# Mutating a nanobody against an AraC family ligand binding domain

Our target is an AraC family ligand binding domain-containing protein from Paraburkholderia tropica: PTRREPVMAHLRLPPADGIIEWHRHTWGQIACPRVGSIRVSAPGMMWIVPLWRAVWIPPGIDHQVVMLGHVEFHALYIEPGASPLPSDACSVIEVSDLMRVLTGSLAASTQASPRHRQLAMQLLLEEIRG

Our starting nanobody, numbered sequentially along its chain, is: QVQLQESGGGLVQAGGSLRLSCAASGGTISNYGMAWFRQAPGKAREFAAGINRNGDSTDYEDSVKGRFTISRDNAKNTMYLQMNSLKPEDTAVYYCAAAYNAPRLKPLGPQEYDYWGKGTQVTVSS

Every structure here, and every rise, fall or standstill in binding, is computed rather than measured.

## Y100I+L108Y

We begin in the binder's CDR3. Tyr100 lies against the target's Leu11 and Leu13, its backbone hydrogen-bonded to His10, while Leu108 touches the target's Trp27. The pair seems unfavorable to predicted binding, so the starting design remains the current lead. Tyr108 adds the target's Pro1, and Ile100 keeps both leucines but loses the backbone bond, which may be the cost.

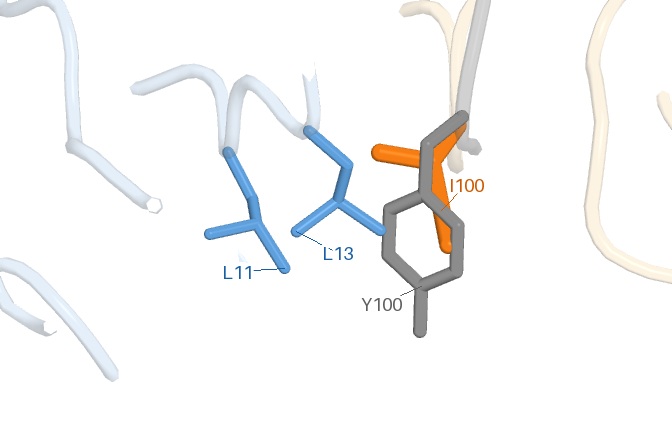
Y100I beside Leu11 and Leu13, with the old side chain gray, the new one orange and target residues blue. Here and below, any dashes link polar atoms that lie close in one sampled model; some don't hold up in repeat predictions, and the text doesn't count them.

## L108Y+Q111P

Now L108Y comes with a mutation of CDR3's Gln111, which touches the target's His23 and bonds through its backbone to Arg12. Here's the takeaway: predicted binding improves, and this mutant becomes the current lead. Tyr108 reaches the target's Tyr77 as well as Trp27, and Pro111 preserves the glutamine's contacts. Proline may stiffen the loop in a useful shape, though we can't divide the credit.

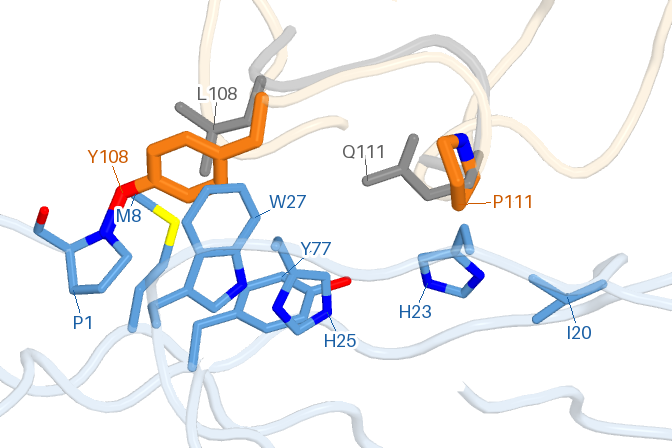
Q111P and L108Y near the target's His23, Trp27 and Tyr77.

## Y113R+Y115L

At the end of CDR3, Tyr113 only grazes the target's Arg12. Tyr115 rests on Pro14 and Pro15 and hydrogen-bonds to the backbone of Leu13. These mutations are expected to lower affinity sharply, and we drop them. No reliable bound structure emerges. Leucine cannot supply that side-chain bond, and arginine might repel the target's Arg12.

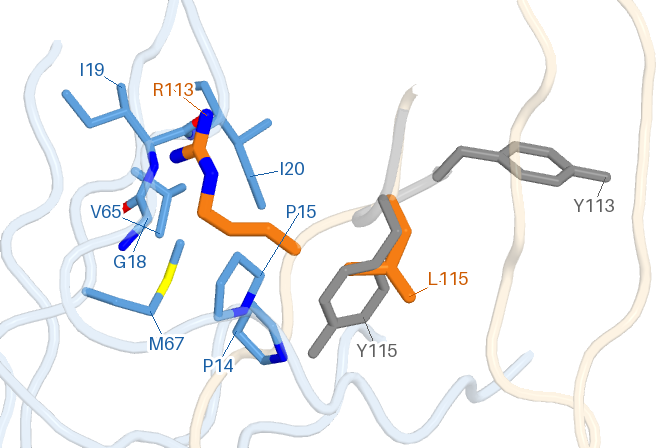
Y115L and Y113R laid onto the earlier pose, near the target's Pro14, Pro15 and Ile20.

## A102Y+P107Q

In CDR3, Ala102 just brushes the target's His10, and Pro107 has no lasting contact. In this mutant, the modelled hold on the target is stronger, so both mutations join the current lead. Tyr102 settles against the target's His10 and Arg12, while Gln107 merely skims Trp27. The large ring plausibly covers surface that alanine couldn't reach, although neither mutation is tested alone.

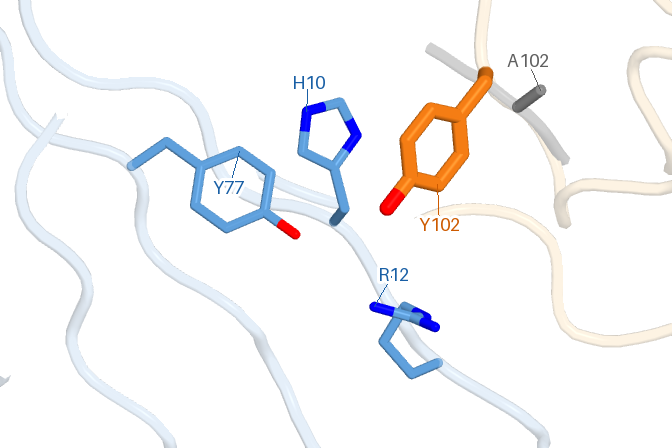
A102Y with the target's His10, Arg12 and Tyr77.

## Y102G+P111E

Next we replace that Tyr102, along with Pro111, which meets the target's Arg12 and His23. Set against the current lead, the mutant's computed binding is inferior, and we leave it behind. Glu111 retains the proline's contacts, but Gly102 makes no stable ones, and the binder's Tyr108 and Asp114 each lose a hydrogen bond. A missing ring and a floppier loop could both contribute.

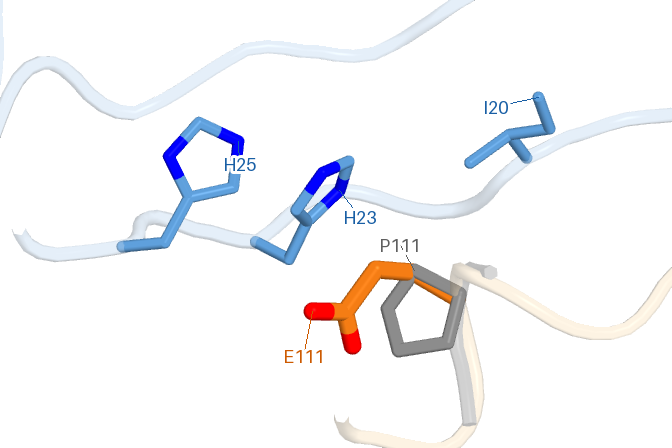
P111E beside the target's Ile20, His23 and His25.

## Y108L

Here we examine a return to leucine at 108, where the binder's tyrosine now touches the target's Tyr77 and hydrogen-bonds to His10. Predicted binding is greatly enhanced, and this becomes the current lead. Leu108 keeps Tyr77 but gives up the bond. Meanwhile, the binder's Tyr100 regains its backbone bond to His10, and Tyr102 shifts from Arg12 toward Met8 and Tyr77.

Perhaps the smaller side chain makes room for Tyr102, outweighing the polar contacts that the binder's Glu112 also loses. Notice that a residue from a successful pair can be worth revisiting once its neighbors change.

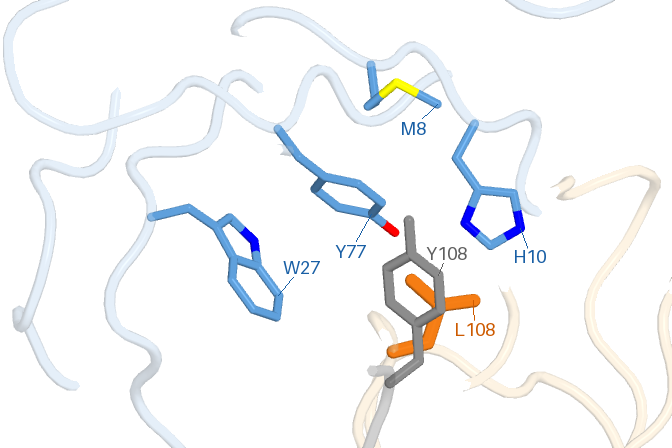
Y108L among the target's Met8, His10, Trp27 and Tyr77.

## Y100D+P103N

The binder's Tyr100 again spans the target's His10, Leu11 and Leu13, and CDR3's Pro103 touches Met8. Placed in the current lead, these mutations appear unfavorable to computed binding, so we keep neither. Asp100 retains the tyrosine's contacts, while Asn103 only grazes Met8 and a few other target residues. A charge beside leucines may be costly, as may losing proline's rigidity.

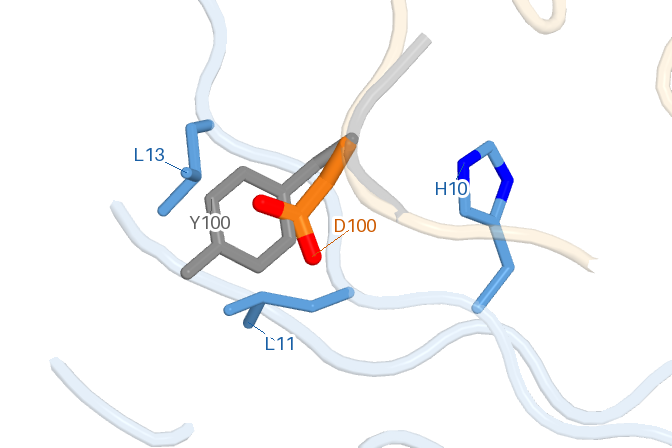
Y100D with the target's His10, Leu11 and Leu13.

## Y102N+Y115F

The binder's Tyr102 lies against the target's Met8, His10 and Tyr77, while Tyr115 touches Pro15 and bonds to Leu13's backbone. The takeaway is that predicted binding deteriorates badly, and the current lead stays. Asn102 hydrogen-bonds to His10 but loses Met8 and Tyr77. Phe115 still makes nonpolar contact but has no hydroxyl for the backbone bond. Either loss could matter, and Tyr100's bond to the target's His10 goes too.

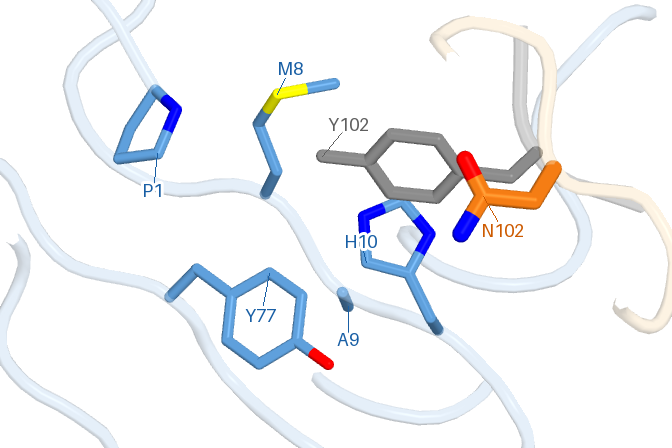
Y102N near the target's Met8, His10 and Tyr77.

## Y32R+Y100S

Over in CDR1, Tyr32 hardly reaches the target's Leu13, which the binder's Tyr100 covers along with Leu11. Mutating both is expected to lower affinity, so we move on without them. Arg32 bonds to Leu13's backbone and Ser100 to His10, but serine leaves both target leucines behind. The new polar contacts apparently don't repay the lost hydrophobic cover.

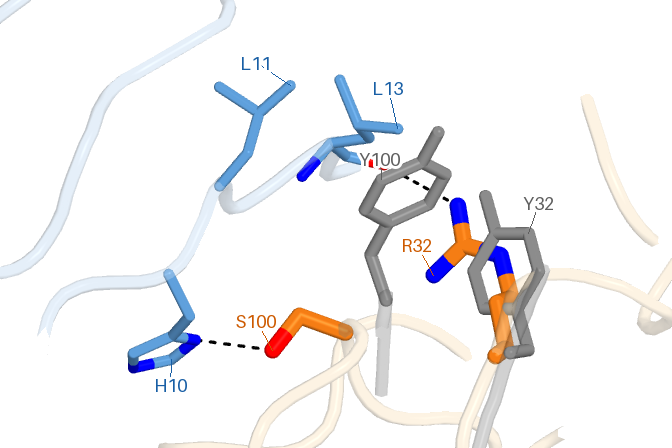
Y100S and Y32R beside the target's His10, Leu11 and Leu13.

## Y100R+L108I

This time we change the binder's Tyr100, over the target's leucines, together with Leu108, against Tyr77. The mutant's predicted hold is far weaker, and it is discarded. Arg100 still reaches the leucines but loses the backbone bond to His10, and Ile108 has no consistent partner. Isoleucine branches closer to the backbone than leucine, so shape may matter here, alongside the new charge at 100.

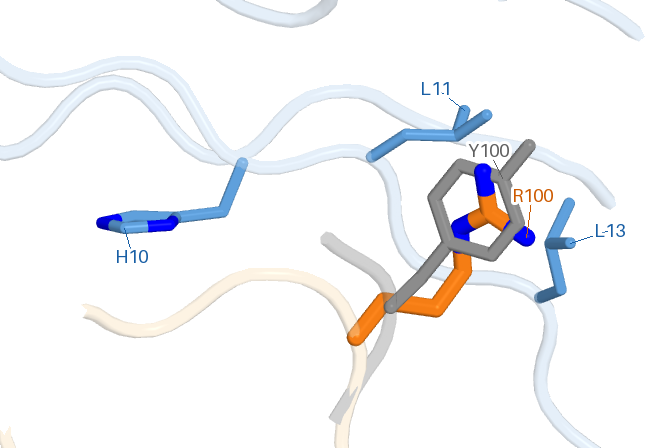
Y100R with the target's His10, Leu11 and Leu13.

## G33F+Y102P

Gly33 in CDR1 makes no regular target contact, while the binder's Tyr102 meets Met8, His10 and Tyr77. Against the current lead, this mutant's modelled binding is inferior, so nothing carries forward. Phe33 finds no partner, and Pro102 keeps only His10. The binder's Pro103 picks up His10 and Tyr77, but probably can't stand in for the aromatic ring.

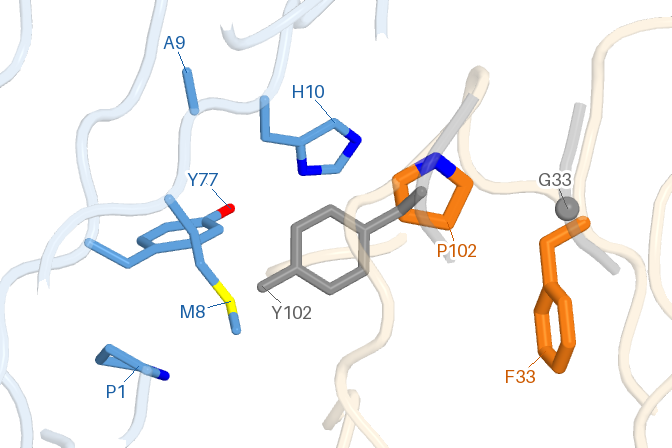
G33F and Y102P, with the target's Met8, His10 and Tyr77.

## P103S+Y115R

Now consider the binder's Pro103, on the target's Met8, and Tyr115, at Leu13 and Pro15. Predicted binding is essentially unaffected by these mutations, and we keep the current lead. Ser103 lets go of Met8, but Arg115 preserves both the bond to Leu13's backbone and the Pro15 contact. This suggests that a long hydrogen-bond donor can replace tyrosine here, although a new salt bridge from the binder's Arg104 to the target's Glu5 may mask a cost.

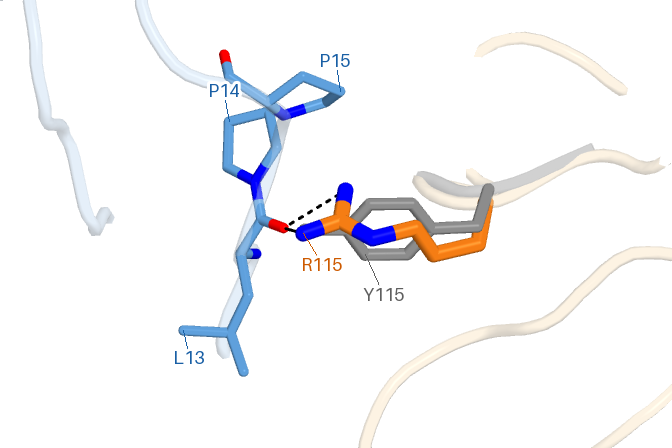
Y115R beside the target's Leu13, Pro14 and Pro15.

## Y100K+P111Y

The binder's Tyr100 and Pro111 bond through their backbones to the target's His10 and Arg12, respectively, and Pro111 also touches His23. Replacing both seems highly unfavorable to predicted binding, and we keep neither. The complex can't be modelled with confidence. Lysine beside the target's leucines, or a bulky ring near His23, might be responsible.

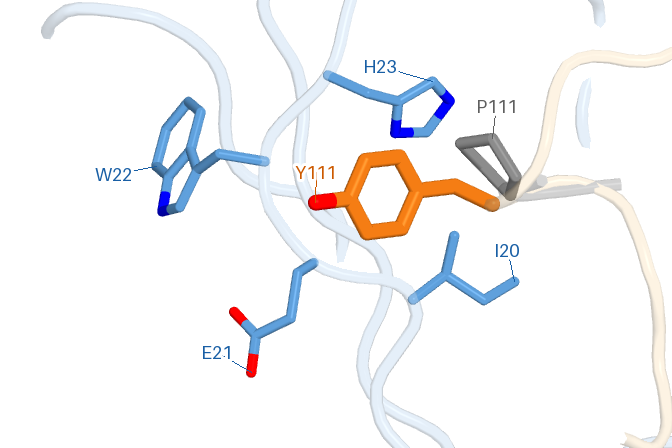
P111Y laid onto the earlier pose, near the target's Ile20, Trp22 and His23.

## P103I+Y115E

We return to the binder's Pro103, against the target's Met8, and Tyr115, at Leu13 and Pro15. Here's the takeaway: computed binding deteriorates steeply, leaving the current lead in place. Ile103 loses Met8, and Glu115 scarcely reaches Leu13. Since losing Met8 was tolerated in P103S+Y115R, suspicion falls on glutamate, whose charged side chain can't donate a hydrogen bond to a backbone carbonyl.

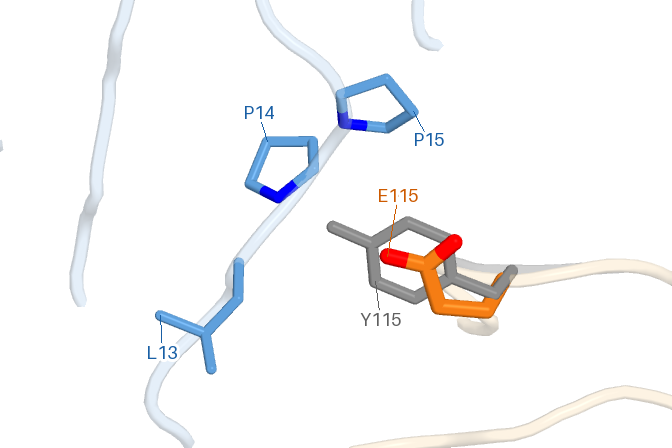
Y115E with the target's Leu13, Pro14 and Pro15.

## D114I

Asp114 in CDR3 forms a salt bridge with the target's Arg12, hydrogen-bonds to Leu13's backbone and touches Pro14. D114I is expected to lower affinity drastically, so aspartate stays. We get no trustworthy bound arrangement. Isoleucine's side chain offers neither charge nor hydrogen bonding, which suggests those polar interactions anchor the loop.

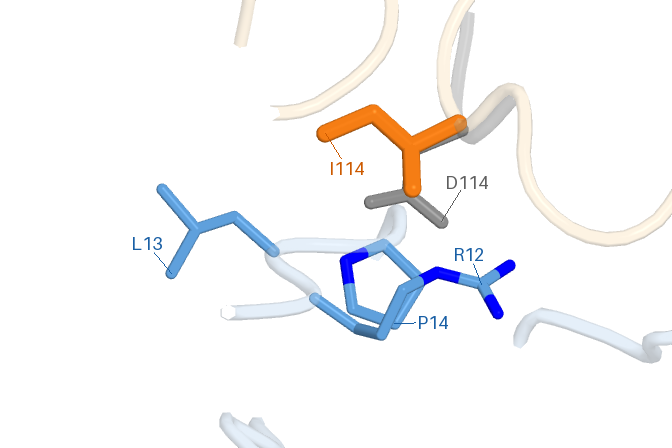
D114I laid onto the earlier pose, beside the target's Arg12, Leu13 and Pro14.

## Y115P

Here only the binder's Tyr115 changes, the residue touching the target's Pro15 and bonded to Leu13's backbone. The mutant's predicted hold is much weaker, and we set it aside. Its placement on the target is uncertain. Proline has no donor for that bond and may also distort the backbone beside the binder's Asp114.

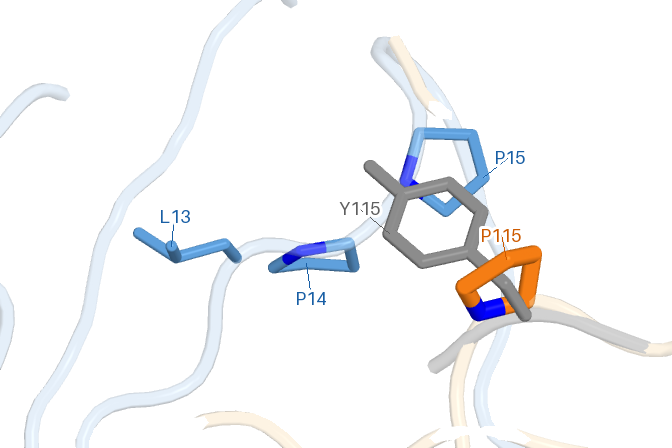
Y115P laid onto the earlier pose, near the target's Leu13, Pro14 and Pro15.

## What this target wants

The best design carries A102Y+P107Q+Q111P, with leucine restored at 108. It is predicted to bind far better than the start, through a confidently modelled interface.

Its sequence is: QVQLQESGGGLVQAGGSLRLSCAASGGTISNYGMAWFRQAPGKAREFAAGINRNGDSTDYEDSVKGRFTISRDNAKNTMYLQMNSLKPEDTAVYYCAAAYNYPRLKQLGPPEYDYWGKGTQVTVSS

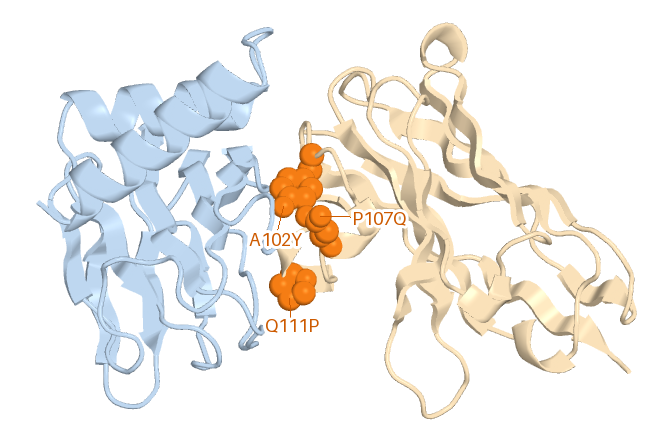
The whole final complex, with the target pale blue, the binder pale orange and side chains that differ from the start as orange spheres.

The predictions favor a CDR3 that follows the target from Met8 to Pro15. They favor tyrosine at binder position 100, covering the target's Leu11 and Leu13, and at 102, against Met8, His10 and Tyr77, though both were only mutated in pairs. Beside them, leucine suits 108, and proline at 111 keeps the backbone bond to the target's Arg12. Position 114 calls for aspartate to pair with that arginine, and 115 for a long donor, tyrosine or perhaps arginine, that reaches Leu13's backbone.

They argue against small or charged residues at 100, shrinking 102, crowding 108 with a ring once Tyr102 is present, making 114 hydrophobic, or removing the donor at 115.